Nanobody Variants Against a Rickettsial PDZ Domain

The target was the PDZ domain of the probable periplasmic serine endoprotease DegP-like from Rickettsia conorii.

Target sequence: LKKDGKVSRGRLGVTIQDLTEDISEGLGLKNTRGVLVAKVQEDGPGDKAGIKTGDIIIEFADIPVKNTKKLRVIIADAPIDQEVKVKILRDK

Starting nanobody, numbered sequentially along the chain: QVQLVETGGGLVQPGGSLRLSCTASGFTFSDYDMNWVRQAPGKGLEWLSLIRSSDGSTSYADSVKGRFTISRDNAKNTLYLQMNSLQPDDTAVYFCAREVEIEINGHIFEELHWGQGTQVTVSS

A model of the two together, with the target as the first chain:
């Protein structure tokens, strides 16, 4: 199941990490592509955008995200002061 | 280089207790919020607990509140998790994790850096 969300500048209220082989296997994923959302601050921007703990971020600003390193590069190059789309994978 | 090494896992009977330790090196341990997370066989990651570097305040997931206690000893660069009243569904690999604040292009978020994990098995 894939879902879209939007985030703006400022504190996002999410804690992320790379997917390891062990984590991906535990989640039933076929690969380690994407960035795991490990924690979401209640009532923070991430929560309000519909992001939940356990989601896998797969796109940011319409660019595929394979790991946290790539995500940081994408964020660094993103247009200033704009909301951006975040696509997630949620296997519920 | 940053290293987190968990120890103290093992086999315990239901109702039992274990204390997990996580020894940190390669960074100034006292500057970072620290977390415990776990991954049960065939299940996703579950966040368990946080202890803040700033004031030592703690928080817990509802599934472990009242049974688990997070603590830290900054002089020893060690994070602890005291686990009481363990049940079979607490069986998992337990990881300690360093939380790092990242600010890029006006966005602020946190990343977790993991340890190696220690197996806890609760079985009669």
């Amino acid at each position: 199941l894939k879902k879209d969300g939007k985030v703006s500048r400022g504190r996002l209220g999410v804690t992320i990490q790379d997917l390891t082989e062990d984590i991906s296997e535990g989640l039933g994923l076929k690969n380690t592509r994407g960035v795991l959302v490990a924690k979401v601050q209640e009532d923070g921007p991430g929560d309000k955008a519909g992001i939940k703990t356990g989601d896998i971020i797969i796109e940011f600003a319409d660019i595929p995200v394979k790991n946290t390193k790539k995500l940081r590069v994408i964020i660094a190059d993103a247009p200033i002061d704009q909301e951006v789309k975040v696509k997630i994978l949620r296997d519920k | 280089q940053v290293q987190l090494v968990e120890t103290g896992g093992g086999l315990v009977q239901p109702g039992g207790s274990l204390r997990l330790s996580c020894t940190a090196s390669g960074f100034t341990f006292s500057d970072y919020d620290m977390n415990w997370v776990r991954q049960a066989p065939g299940k996703g990651l579950e966040w368990l607990s946080l202890i803040r570097s700033s004031d030592g305040s703690t928080s817990y997931a509802d599934s472990v509140k009242g049974r688990f206690t997070i603590s830290r000893d900054n002089a020893k660069n060690t994070l602890y998790l005291q686990m009481n009243s363990l049940q079979p569904d607490d069986t998992a690999v337990y990881f300690c994790a360093r939380e790092v604040e990242i600010e890029i292009n006006g966005h602020i978020f946190e990343e977790l850096h993991w340890g190696q994990g220690t197996q806890v098995t609760v079985s009669s």

Every structure and effect on binding described here was predicted by computation rather than measured.

The first variant changed the nanobody's histidine 107, in the CDR3 loop, to tyrosine. The histidine lay against target Ser8, Arg9, Leu12 and Ile75 and hydrogen-bonded to the Ser8 backbone. Predicted affinity rose, making this variant the incumbent, the design on which further mutations were built. Tyrosine gave up the hydrogen bond but also reached target Phe60, suggesting that its larger ring filled this partly hydrophobic pocket better.

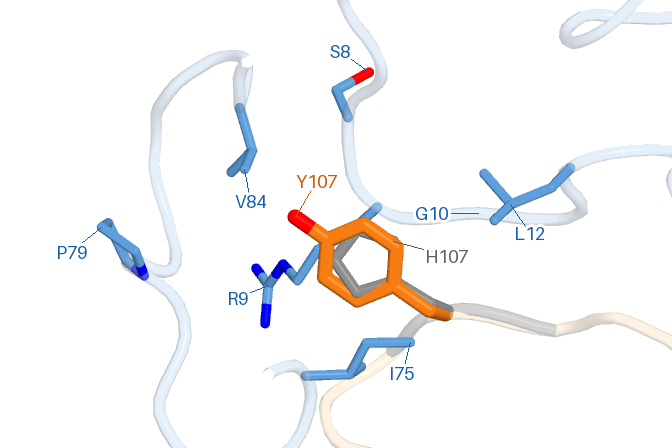
Histidine 107 (gray) to tyrosine (orange), with target residues in blue, including Ser8, Arg9, Leu12 and Ile75. Here and below, any dashes link polar atoms that lie close in one sampled model; the text follows the consensus of the predictions, so the two can differ.

The next variant combined isoleucine 108 to valine with glutamate 110 to aspartate. Both original residues formed backbone hydrogen bonds with the target; the isoleucine also touched its Arg11, with which the glutamate formed a salt bridge. Predicted affinity was essentially unchanged, and the incumbent stayed. The backbone bonds survived while the salt bridge disappeared, so that charge pair appeared dispensable here.

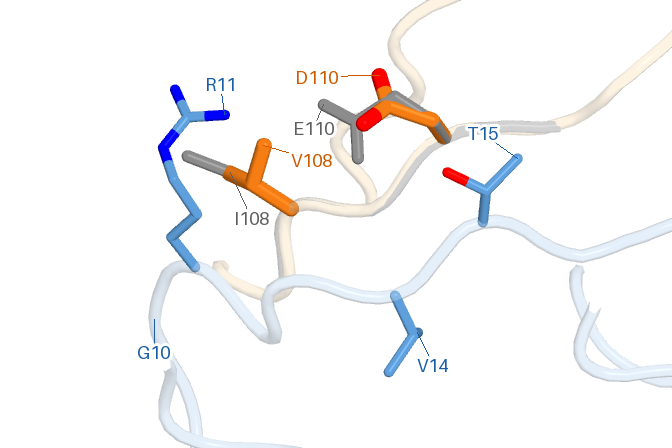
Isoleucine 108 to valine and glutamate 110 to aspartate, beside target Gly10, Arg11, Val14 and Thr15.

Tyrosine 107, seated among target Leu12, Phe60 and Ile75, was then mutated to phenylalanine. This variant was predicted to bind about as tightly, and tyrosine was retained. Phenylalanine touched the same residues, implying that the ring mattered more than its hydroxyl.

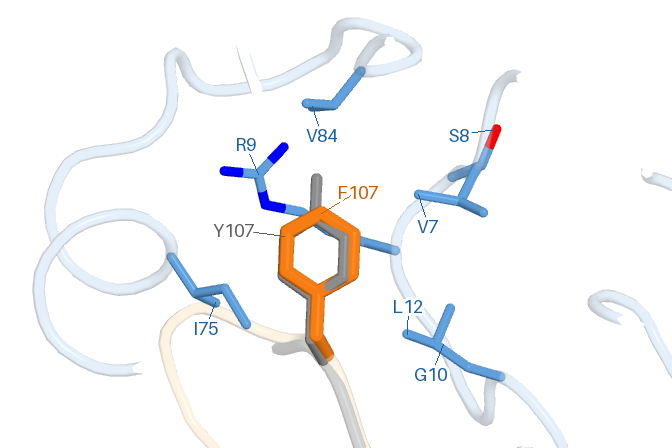
Tyrosine 107 to phenylalanine, near target Arg9, Leu12 and Ile75.

Aspartate 33 to asparagine, in CDR1, was paired with leucine 112 to tryptophan, in CDR3. The aspartate had no lasting target contact, whereas the leucine rested on target Thr15 and Ala38. The variant was predicted to bind more tightly, and both mutations were carried forward. Asn33 still made no lasting contact, but Trp112 extended to target Lys39, which lost its salt bridge to binder Glu99. Binder Glu111 also gained a hydrogen bond to target Thr68. The broad indole may have covered the target's strands better, although neither mutation was tested alone.

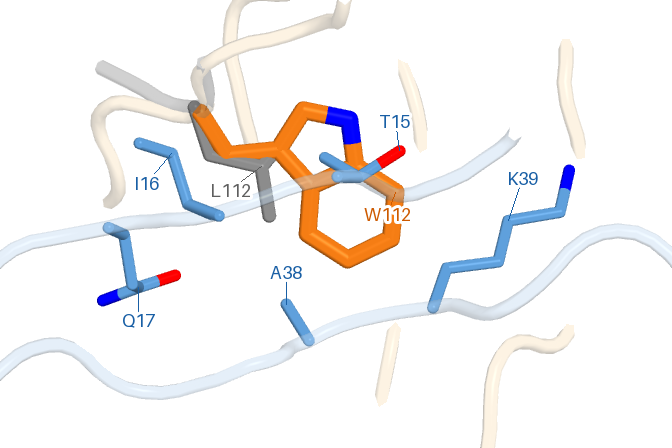
Leucine 112 to tryptophan, beside target Thr15, Ala38 and Lys39.

Glycine 106 to aspartate came next, together with tryptophan 112 to tyrosine. The glycine shared a backbone hydrogen bond with target Gly10, and the tryptophan covered target Thr15, Ala38 and Lys39. Predicted affinity fell, and neither was kept. Asp106 preserved the bond and touched target Arg9, while Tyr112 no longer reached Lys39. Either the smaller ring or the loss of glycine's flexibility could have been responsible.

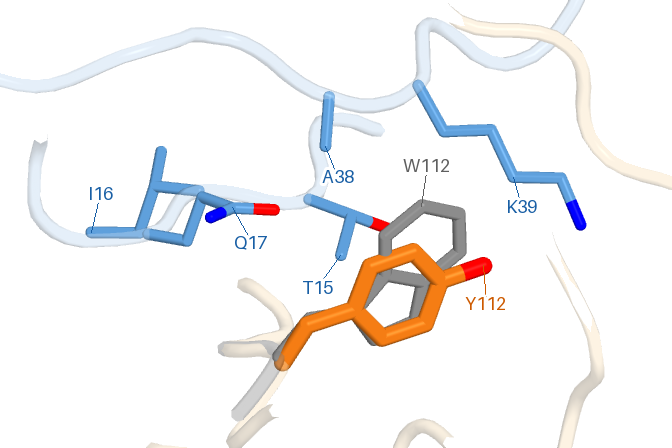
Tryptophan 112 to tyrosine, with target Thr15, Ala38 and Lys39.

Phenylalanine 109, which contacted target Leu12, Ile16 and Ile75, was mutated to leucine. The variant was predicted to bind more weakly and was set aside. Of those partners leucine retained only Ile16, so it was probably too small to span this hydrophobic patch.

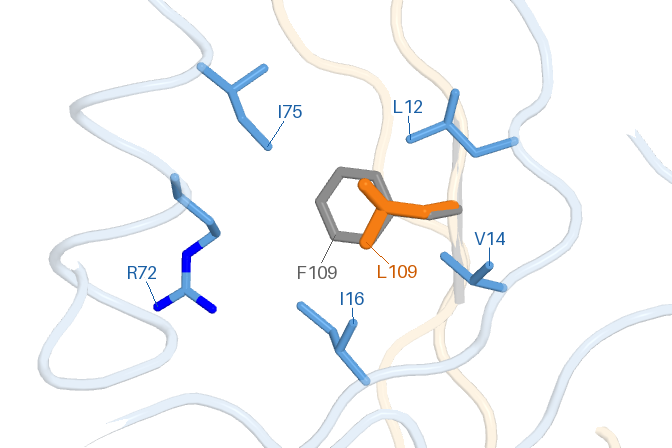
Phenylalanine 109 to leucine, among target Leu12, Ile16 and Ile75.

Tyrosine 107 to glutamate replaced the ring lying between target Arg9, Leu12, Phe60 and Ile75. Predicted affinity fell sharply, leaving the incumbent in place. The complex could not be modelled reliably, but burying a charge among nonpolar side chains was a plausible cause.

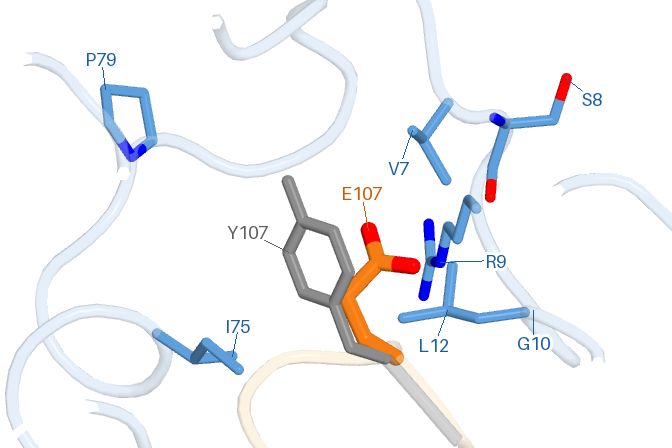
Tyrosine 107 to glutamate, near target Ser8, Arg9, Leu12 and Ile75.

Another variant joined tyrosine 107 to tryptophan with glutamate 111 to histidine. The tyrosine occupied its pocket, while the glutamate touched target Ile16, hydrogen-bonded to Thr68 and formed a salt bridge with Arg72. The pair was predicted to bind far more weakly and was dropped. Trp107 additionally reached target Val7 and Val84, but His111 only grazed the target, and binder Trp112 lost its backbone bond to target Ile16. The loop may have been unseated by either mutation or both.

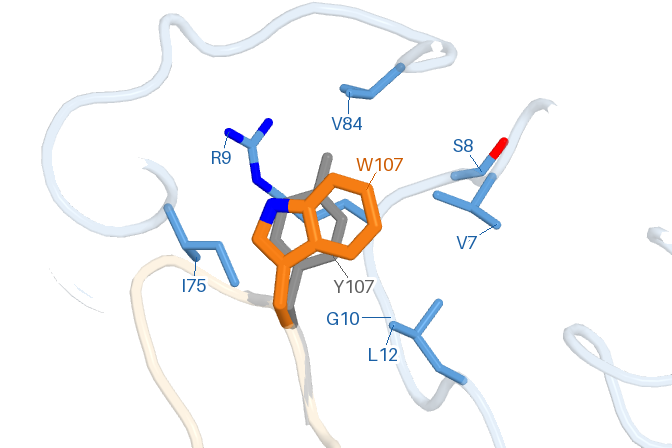
Tyrosine 107 to tryptophan, among target Val7, Leu12, Ile75 and Val84.

Phenylalanine 109 to aspartate and glutamate 111 to isoleucine altered the residues facing, respectively, the target's hydrophobic patch and its polar Thr68 and Arg72. A large fall in predicted affinity ruled the variant out. No dependable binding geometry emerged, though each new side chain seemed chemically mismatched to its surroundings.

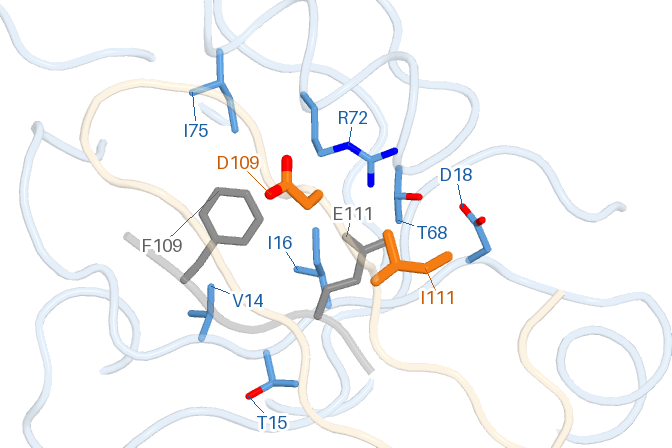
Phenylalanine 109 to aspartate and glutamate 111 to isoleucine, overlaid on the earlier design's pose near target Ile16, Thr68, Arg72 and Ile75.

Glutamate 111, bonded to target Thr68 and Arg72, was next mutated on its own to leucine. Predicted affinity fell, and the incumbent stood. Leucine still touched target Ile16 and Thr68 but formed neither polar interaction, suggesting that nonpolar contact alone was insufficient beside this helix.

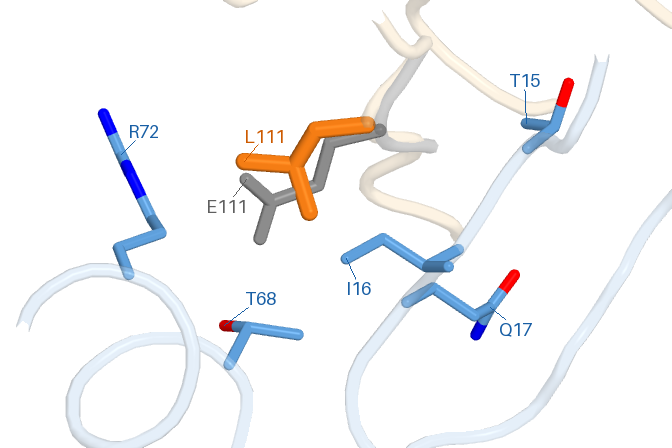
Glutamate 111 to leucine, beside target Ile16, Thr68 and Arg72.

Glutamate 111 to glutamine exchanged the same salt-bridging carboxylate for an amide. This variant was predicted to bind more tightly and became the incumbent. Glutamine kept the contact with target Ile16 and hydrogen-bonded to both Thr68 and Arg72. A neutral amide generally costs less to remove from water than a charged group, which may explain why it outperformed a salt bridge.

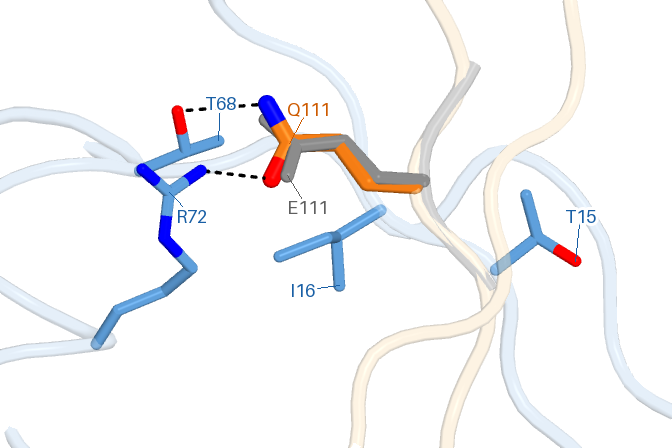
Glutamate 111 to glutamine, beside target Ile16, Thr68 and Arg72.

Glycine 106 to glutamate and tyrosine 107 to aspartate together changed the backbone partner of target Gly10 and the neighboring pocket residue. Predicted affinity fell steeply, so both were discarded. The nanobody could not be placed with confidence, but the result echoed the earlier acidic substitution at 107.

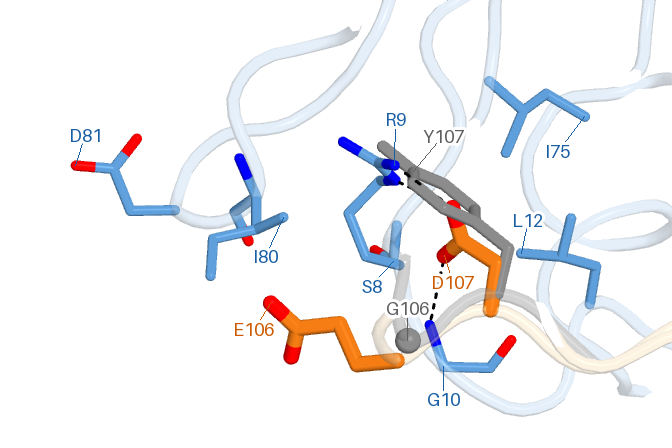
Glycine 106 to glutamate and tyrosine 107 to aspartate, near target Arg9, Gly10, Leu12 and Ile75.

Asparagine 105 was then mutated to glutamate. It had touched target Ala76 and hydrogen-bonded to the backbone of Ile75 and Ala78, at the end of a helix. The variant was predicted to bind more weakly and was not adopted. Glu105 gained a backbone hydrogen bond to target Arg9 but lost both original bonds, probably because a carboxylate cannot donate hydrogen bonds to exposed carbonyls.

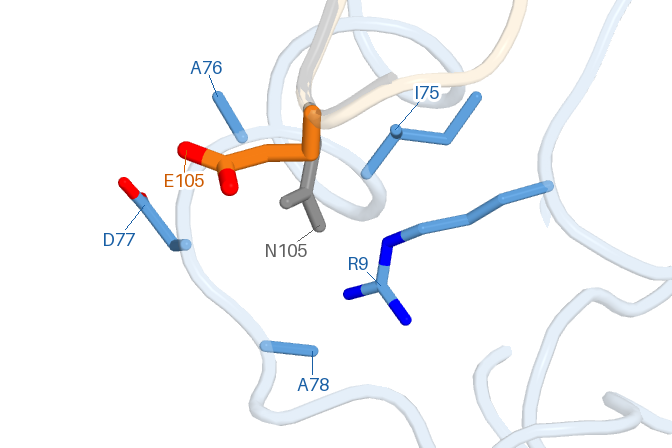
Asparagine 105 to glutamate, with target Arg9, Ile75, Ala76 and Ala78.

Tyrosine 107 to aspartate was also tried alone, at the pocket lined by target Leu12, Phe60 and Ile75. Binding was predicted to be far weaker, and tyrosine stayed. Aspartate formed a salt bridge with target Arg9 and a hydrogen bond to the Gly10 backbone, but it missed Phe60, and binder Gly106 lost its own bond to Gly10. The new polar contacts apparently could not make up for the missing ring.

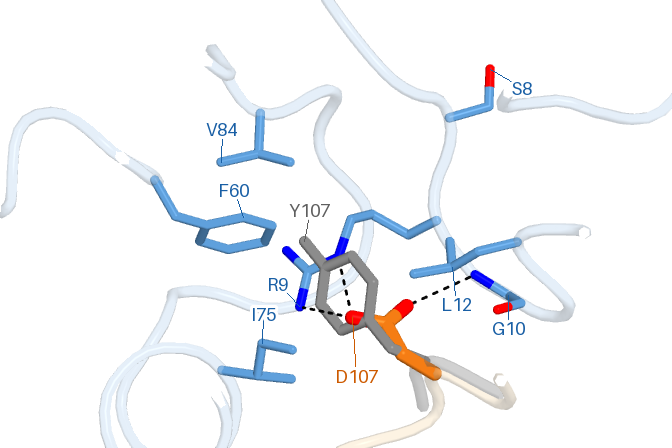
Tyrosine 107 to aspartate, among target Arg9, Gly10, Leu12 and Phe60.

Isoleucine 102 to valine accompanied glutamine 111 to glutamate. The isoleucine only brushed target Arg72, while the glutamine hydrogen-bonded to that residue and to Thr68. Predicted affinity fell, and the incumbent held. Val102 remained peripheral, and Glu111 restored the salt bridge but lost Thr68. Given the earlier comparison at 111, that mutation was the likelier cause.

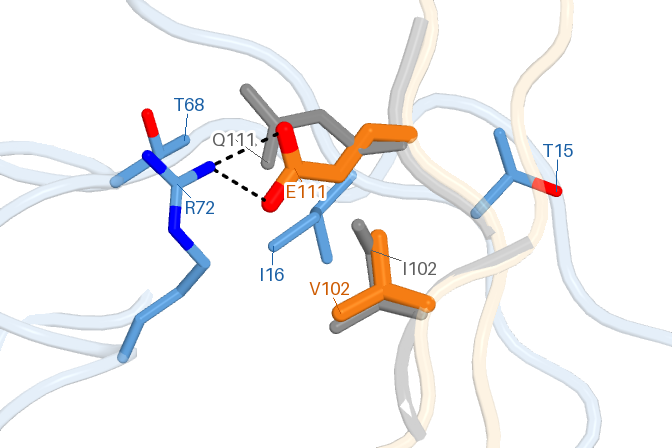
Isoleucine 102 to valine and glutamine 111 to glutamate, near target Ile16, Thr68 and Arg72.

Tyrosine 107 to tryptophan, now by itself, enlarged the ring touching target Leu12, Phe60 and Ile75. The variant was predicted to bind more weakly and was passed over. Tryptophan kept those contacts and added target Val7 and Val84, so the pocket contacts did not explain the loss; crowding was one possibility.

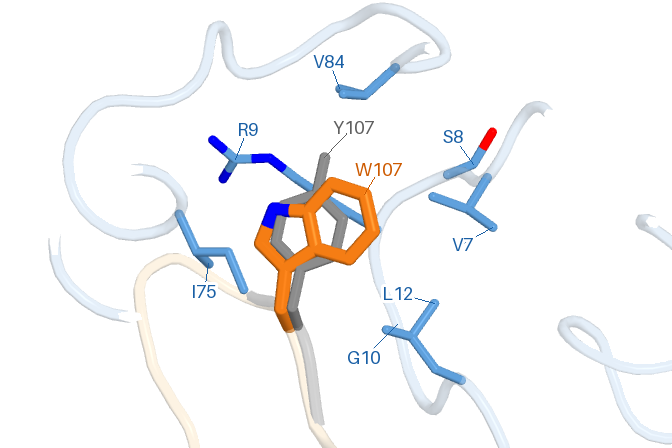
Tyrosine 107 to tryptophan, with target Val7, Arg9, Leu12 and Val84.

Asparagine 105 to tryptophan replaced the amide bonded to the backbone of target Ile75 and Ala78. Predicted affinity fell greatly, and asparagine was kept. No trustworthy model of the complex resulted, but a bulky indole probably could not reproduce those bonds at the helix end.

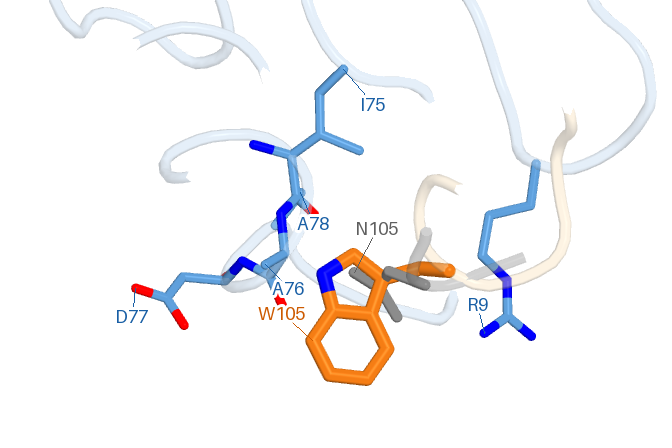
Asparagine 105 to tryptophan, overlaid on the earlier design's pose near target Ile75, Ala76 and Ala78.

The best design overall carried aspartate 33 to asparagine, histidine 107 to tyrosine, glutamate 111 to glutamine and leucine 112 to tryptophan. It was predicted to bind far more tightly than the starting nanobody, with a confidently modelled interface.

Final sequence: QVQLVETGGGLVQPGGSLRLSCTASGFTFSDYNMNWVRQAPGKGLEWLSLIRSSDGSTSYADSVKGRFTISRDNAKNTLYLQMNSLQPDDTAVYFCAREVEIEINGYIFEQWHWGQGTQVTVSS

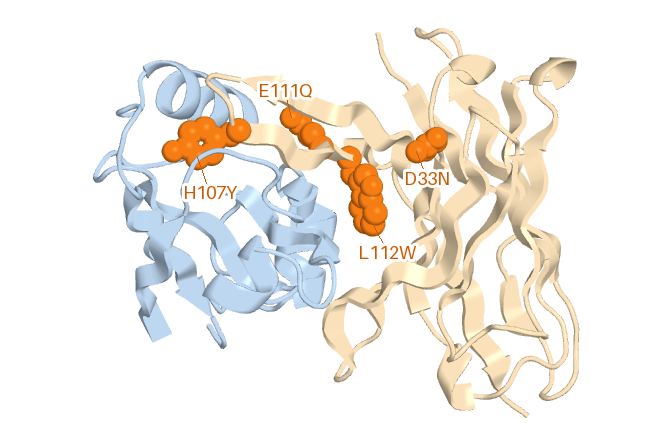
The final complex, with the target pale blue, the nanobody pale orange and side chains differing from the start as orange spheres.

For this target, the predictions favored a CDR3 whose backbone paired with target Gly10, Leu12, Val14 and Ile16 through binder positions 106, 108, 110 and 112. On the binder, they preferred tyrosine or phenylalanine at 107 and phenylalanine at 109 for the hydrophobic surfaces, with neutral amides, Asn105 and Gln111, hydrogen-bonding to the target helix and its end. Gly106 and Trp112 were supported only by paired mutations, while 108 and 110 tolerated slightly shorter side chains. The predictions argued against acids or tryptophan at 105 and 107, leucine at 109 or 111, and trading a well-fitted ring or amide for a salt bridge.